# Design review: a minibinder against a Streptomyces DsbA family protein

## The starting design

The starting design was a helical minibinder of 65 residues, set against a DsbA family protein from an unclassified Streptomyces. All structures here are computer models, and the effects on binding were predicted from those modelled interfaces rather than measured.

Target sequence, possibly a single domain: MNDSSSARPAAVLDVWCELECADCRTALDDLRALRARYGDRLELRLRHFPLEKHKHAFAAAQAAEEATEQGQAWPYIEAVLGRVEDLSRKGEPFLIEAARELGLDAEEFDTALIDGRHILIVDADQAEGKAIGVTGTPTFVIGGELLDGSKSQEGLRERIEEIADRLLAEQEA

Starting binder sequence: DLRRVLRVARMSYERSQPLGSPAVDRAYEDFLRRFDRAEDVFEARRAHRDFLRTVQREALLAAAR

The binder met the target with helices 1 and 3. On helix 1, Arg4 formed salt bridges with the target's Glu92 and Asp110, Val8 rested on the target's Ile114, and Ser12 hydrogen-bonded to that residue's backbone. Helix 3 ran across the site, from Phe42 against the target's Lys55 to Arg57 against the target's Leu120. Between them, the binder's Arg49, Leu52, Arg53 and Gln56 covered a target surface formed by Phe58, Asp115, Gly116, Ile119, Leu120 and Asp123.

Each variant was made from the best design so far, the incumbent, and compared with it.

## Contacts along helices 1 and 3

The first variant was R4H + F42V + R53A. Arg4 had paired with the target's Glu92 and Asp110, Phe42 had leaned on Lys55, and Arg53 had lain against Ile119 while forming a salt bridge with Asp123. Predicted affinity decreased sharply, and the variant had no reliable placement on the target. Losing positive charge opposite acidic residues at both ends of the site was a plausible cause, though the share of each edit was unknown.

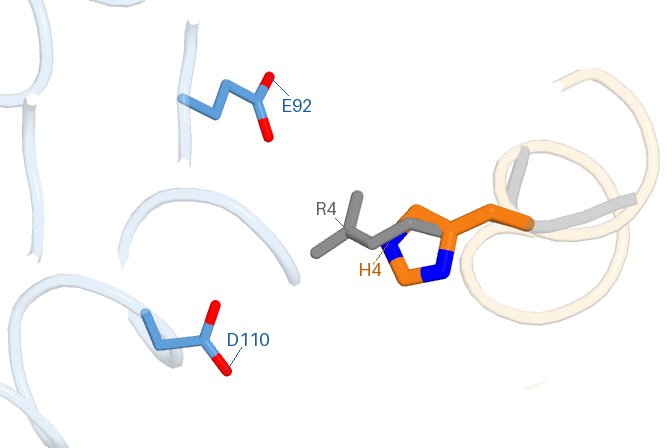
R4H, laid onto the earlier design's pose near the target's Glu92 and Asp110, with the old side chain in gray, the new one in orange and target residues in blue. Here and below, any dashes link polar atoms that lie close in one sampled model; the text counts only contacts that most of the models share.

R45M changed a helix 3 arginine that had only grazed the target's His56. The variant came out behind in the prediction, and its position on the target was uncertain. So faint an original contact did not explain the loss.

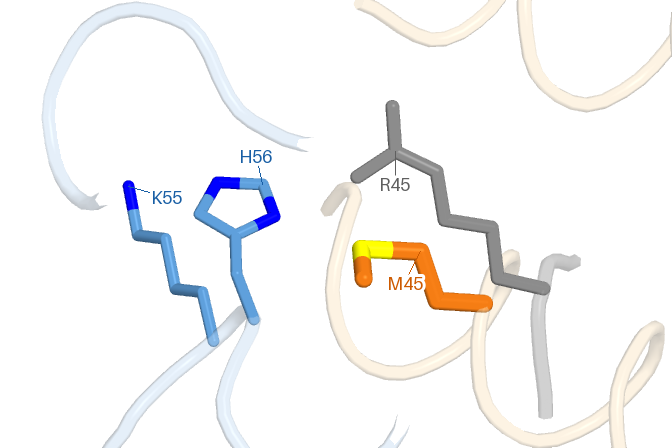
R45M beside the target's Lys55 and His56.

In S12F + R53K, Ser12 had been bonded to the backbone of the target's Ile114, and Arg53 had spanned Ile119 and Asp123. The pair was predicted to destabilize the complex severely, and no dependable binding geometry emerged. Phenylalanine cannot replace serine's side-chain hydrogen bond and may have been too bulky. Lysine keeps arginine's charge but lacks its reach and its flat guanidinium group. Either change, or both, could have been responsible.

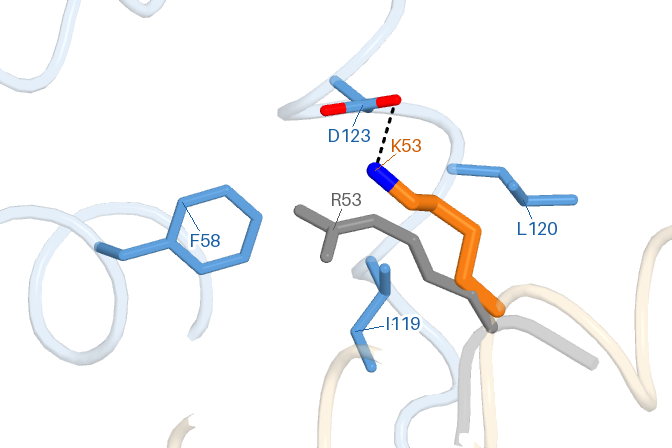
R53K with the target's Phe58, Ile119, Leu120 and Asp123.

Next came R15E + F42I + L52T. Arg15 had brushed the target's Ile114, Phe42 had touched Lys55, and Leu52 had covered Asp115, Gly116 and Ile119. The modelled interaction got much weaker, with no clear docking arrangement. The variant brought a negative charge toward an acidic surface and put two β-branched residues, which suit helices less well, into helix 3. These possible costs could not be separated.

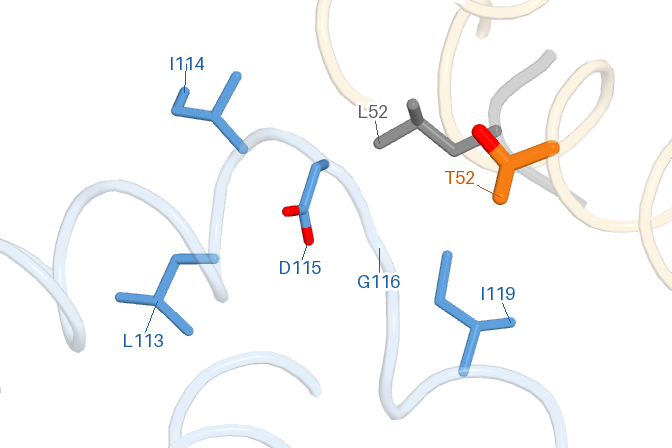
L52T facing the target's Asp115, Gly116, Ile119 and their neighbours.

R53P altered only the arginine that lay on the target's Ile119 and paired with Asp123. It fell far behind in the prediction and could not be placed with confidence. Proline cannot form that salt bridge, and it also lacks the backbone NH a helix needs, so the loss may have reflected a distorted helix 3 as much as missing contacts.

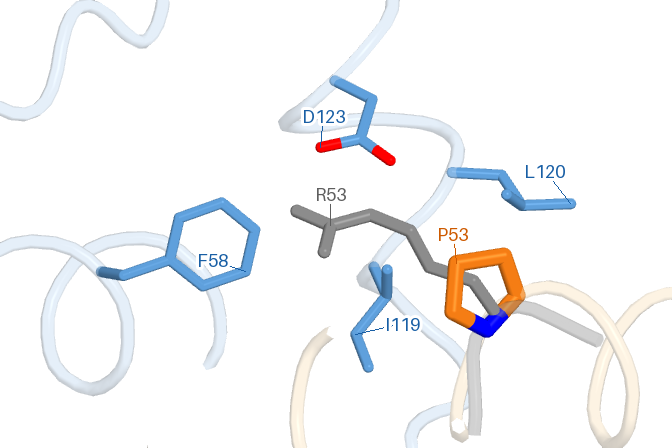
R53P, laid onto the earlier design's pose near the target's Phe58, Ile119, Leu120 and Asp123.

## Helix 3 around the target's Ile114

H48N replaced a histidine that had made only marginal contact with the target's Ile114. The edit was predicted to stabilize the complex, and the variant became the incumbent. Asn48 hydrogen-bonded to the backbone of Ile114, probably because its compact amide could approach where the histidine ring had not. Nearby binder residues shifted too: Phe42 gained contact with the target's Glu92 and Pro93, and Arg45 with Ile114, while Arg49 left Ile119.

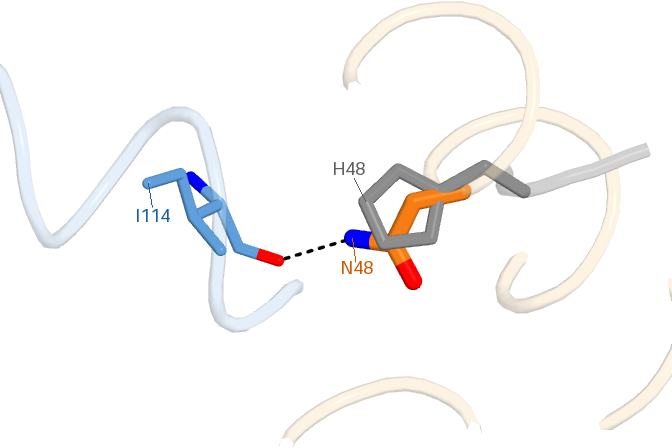
H48N next to the target's Ile114.

R45I + R46L + R53T exchanged three arginines on this incumbent. Arg45 had rested on the target's Glu92 and Ile114, with salt bridges to Glu92 and Asp110, and Arg46 had touched Lys55. Arg53 had contacted Phe58 and Ile119, paired with Asp123 and hydrogen-bonded to Gln126. Predicted affinity dropped steeply, and the binder found no convincing seat. The combined loss of long, charged side chains facing the target's carboxylates was the likely reason.

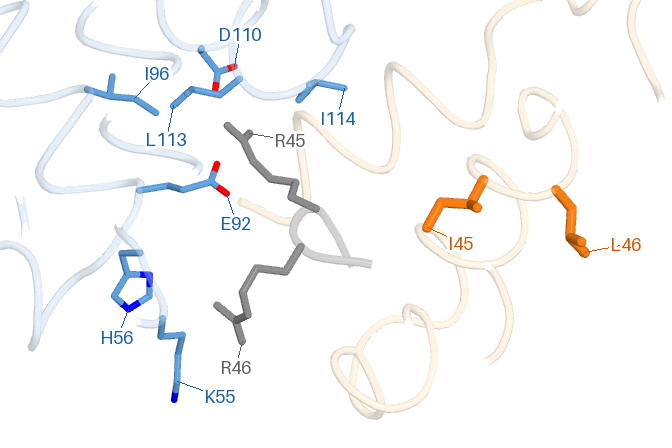
R45I and R46L, laid onto the earlier design's pose near the target's Lys55, His56, Glu92, Asp110 and Ile114.

## Helix 2 and the two ends of helix 3

A23L enlarged a helix 2 alanine that had no consistent contact with the target. The prediction was essentially unchanged, so the incumbent stayed. Leu23 did not engage the target either, which fitted the neutral result. The binder's Gln56 lost a hydrogen bond to the backbone of the target's Leu120, at no evident cost.

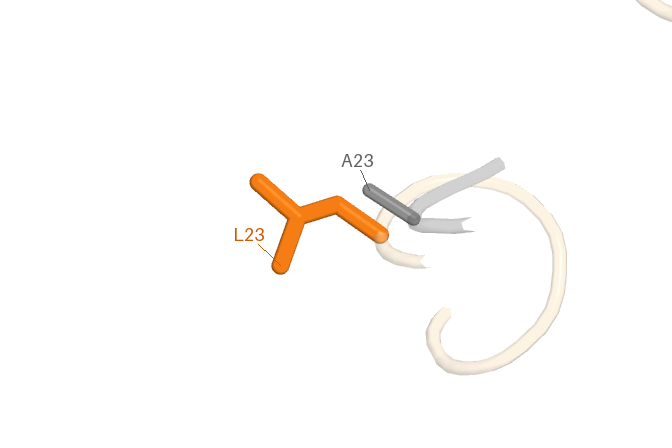
A23L, with no target residue close enough to be drawn.

F42Y + R46V + R57Y edited both ends of the contact face of helix 3. In the incumbent, Phe42 had lain against the target's Glu92 and Pro93, Arg46 had touched Lys55, and Arg57 no longer held a steady contact. The modelled interaction got stronger, and all three edits were carried forward.

Tyr42 sat against the target's Lys55 and His56 and hydrogen-bonded to the Lys55 backbone. Tyr57 rested on Leu120 and hydrogen-bonded to Asp123, while Val46 made no lasting contact. Elsewhere on the binder, Arg49 regained Ile119 but lost a salt bridge with Glu92, and Gln56 lost its contact with Ile119 and its bond to the Leu120 backbone. Each tyrosine offered a ring for packing and a hydroxyl for bonding, and removing Arg46 may have eased repulsion from Lys55. The gain could be credited only to the set.

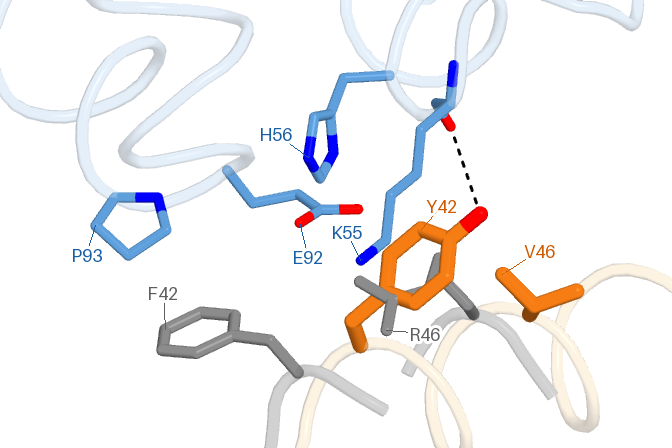
F42Y and R46V near the target's Lys55, His56, Glu92 and Pro93.

Y42E then replaced the tyrosine that lay on the target's Lys55 and His56 and bonded to the Lys55 backbone. Predicted affinity decreased by a wide margin. Glu42 made a hydrogen bond to His56, but the packing and the backbone bond were gone. The ring apparently mattered more than any attraction to the nearby lysine, and the target's Glu92 may also have repelled the new carboxylate.

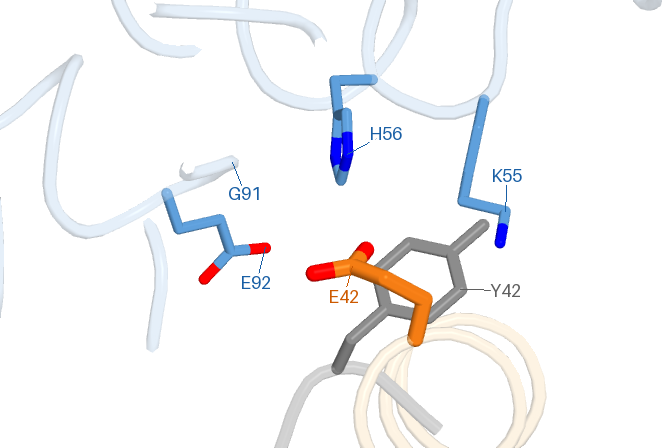
Y42E among the target's Lys55, His56, Gly91 and Glu92.

## The target surface from Asp110 to Asp123

In R4L + L52N + R53D, Arg4 had paired with the target's Asp110 and touched Ile114, Leu52 had rested on Asp115, and Arg53 had joined Ile119 and Asp123. The variant came out far behind in the prediction, without a trustworthy bound arrangement. It removed both arginines' salt bridges, made a hydrophobic contact polar, and put an aspartate at the position that had faced Asp123. All could have contributed.

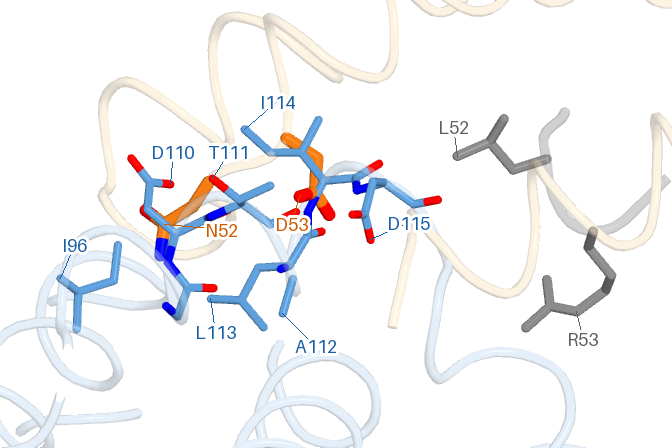
R53D and L52N, laid onto the earlier design's pose, with target residues including Asp110, Leu113, Ile114 and Asp115.

Q56K changed a glutamine that had hydrogen-bonded to the backbone of the target's Gly116 and leaned on Leu120. The variant finished about level in the prediction and was not kept. Lys56 lacked the hydrogen bond but lay against both Gly116 and Leu120, suggesting that a long side chain could serve here without that particular bond.

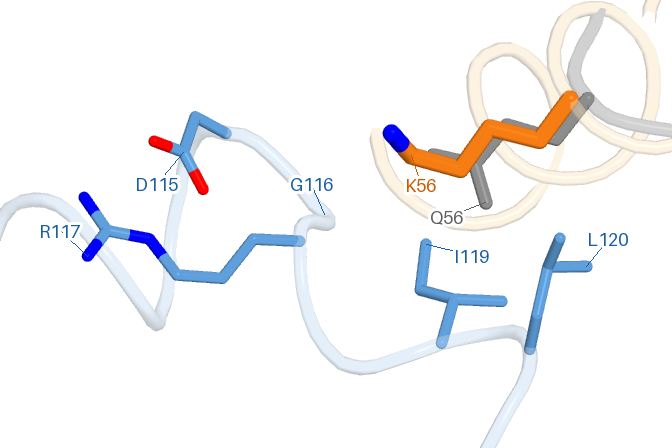
Q56K near the target's Asp115, Gly116, Arg117, Ile119 and Leu120.

R4L was also tried alone, removing the arginine that paired with the target's Asp110 and touched Ile114. It was predicted to destabilize the complex. Leu4 kept the Ile114 contact, which pointed to the missing salt bridge as the cost. The setback was smaller than with R4L + L52N + R53D, implying that one or both helix 3 edits had added to that loss.

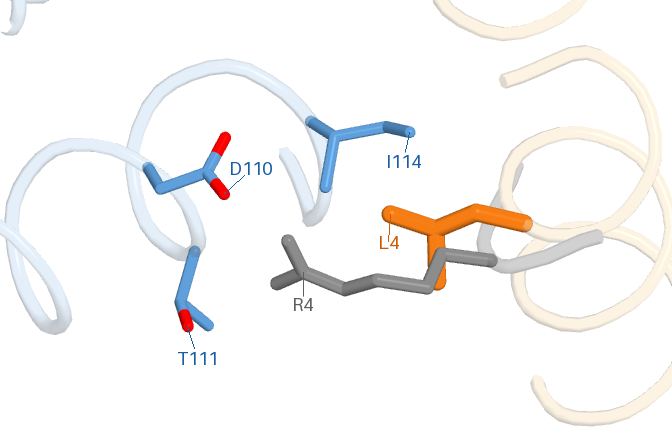
R4L beside the target's Asp110, Thr111 and Ile114.

## Helix 3 opposite the target's Glu92 and Leu120

A23L + R45K combined the helix 2 edit, at an alanine clear of the target, with a change to an arginine that had lain on the target's Glu92 and Ile114 and paired with Asp110. Predicted affinity increased, making this the new incumbent. Lys45 kept the packing but formed its salt bridge with Glu92, while Leu23 again made no steady contact. Since A23L had been neutral on an earlier incumbent, R45K was the likelier source of the gain, although it was never tested alone. Lysine may have fitted this space better while leaving Asp110 to the binder's Arg4.

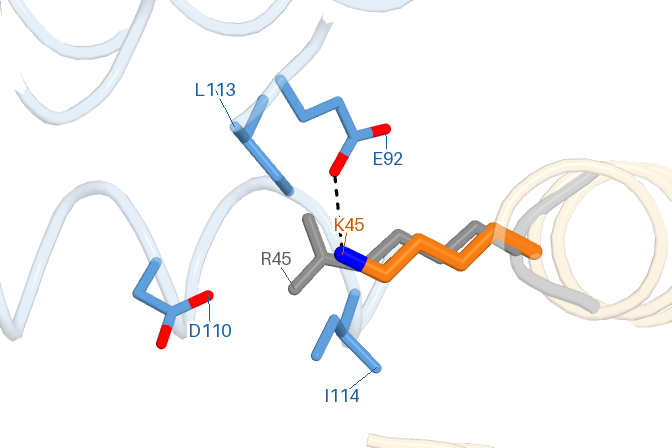
R45K with the target's Glu92, Asp110, Leu113 and Ile114.

V41D + K45M + V46R changed two valines without steady target contacts, along with the lysine that paired with the target's Glu92 and packed against it and Ile114. The modelled interaction was about as strong as before, and the incumbent was retained.

Met45 had no salt bridge but touched the target's Glu92, Leu113 and Ile114; Asp41 and Arg46 stayed clear of the target. The binder's Arg4 gained packing and a hydrogen bond with Thr111, and Val5 reached Ile114, while Tyr42 lost its bond to the Lys55 backbone. Added packing may have offset the lost polar contacts. Methionine at position 45 had lowered predicted affinity in the starting design, so its effect seemed to depend on the surrounding residues.

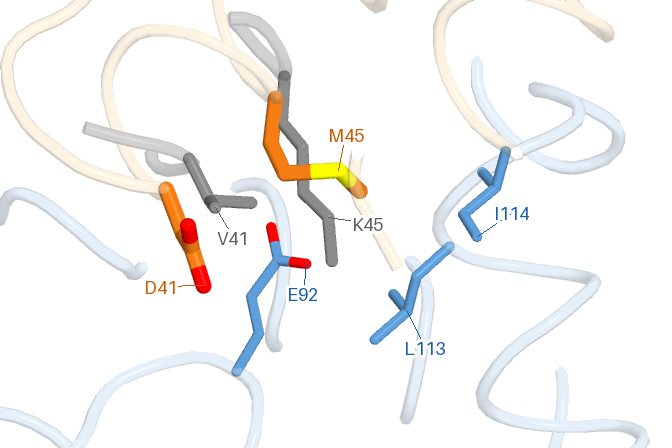
K45M and V41D near the target's Glu92, Leu113 and Ile114.

L60Q replaced a helix 3 leucine that had rested on the target's Leu120. The variant came out behind in the prediction. Gln60 still touched Leu120, but a polar amide was probably a poorer partner for that hydrophobic side chain.

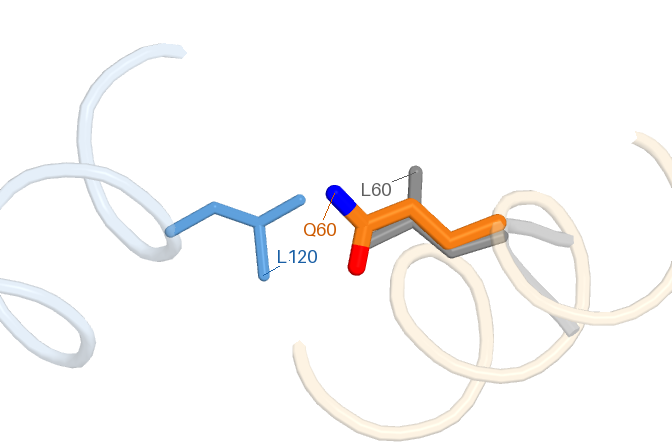
L60Q against the target's Leu120.

## The resulting interface

The best design overall carried A23L + F42Y + R45K + R46V + H48N + R57Y. It came out far ahead of the start in the prediction, and its interface was modelled with confidence.

Final binder sequence: DLRRVLRVARMSYERSQPLGSPLVDRAYEDFLRRFDRAEDVYEAKVANRDFLRTVQYEALLAAAR

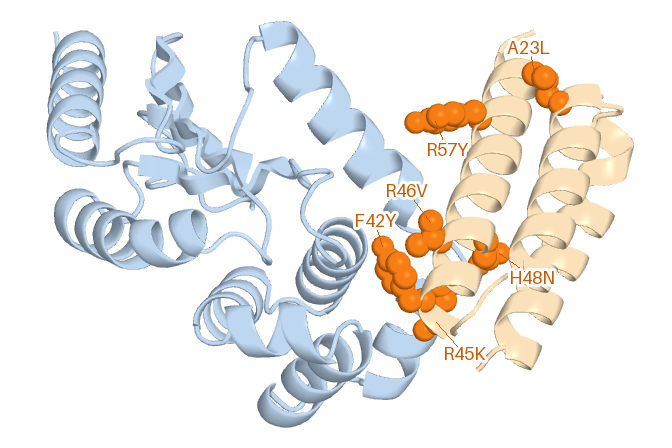
The whole final complex, with the target in pale blue, the binder in pale orange and the side chains that differ from the start as orange spheres.

## What this target wants from a binder

The predictions favored positive side chains opposite the target's acidic residues: binder Arg4 at Asp110, Lys45 at Glu92 and Arg53 at Asp123. The charge at position 4 had the most direct support. Position 45 was more forgiving, accepting methionine in one setting. Every variant that replaced Arg53 fell far behind in the prediction, though each also carried other edits or introduced proline.

They also favored nonpolar packing paired with hydrogen bonds. Position 42 suited an aromatic ring, with tyrosine reaching the target's Lys55 and His56. Around the target's Ile114, Val8 supplied packing and the small amide of Asn48 bonded to the backbone. Arg49 covered the target's Phe58 and Ile119, and Leu52 covered Asp115. The target's Leu120 was met by Leu60, by Tyr57, which also bonded to Asp123, and by a long side chain at position 56, either glutamine or lysine.

The predictions argued against glutamate at position 42, proline at 53, glutamine in place of Leu60 and leucine in place of Arg4. Smaller polar residues at 52, β-branched residues at 42 and a bulky ring at 12 deserved caution, though they appeared only in combinations. Positions 23, 41 and 46 made no steady target contact in the later designs and appeared to be the freest to vary.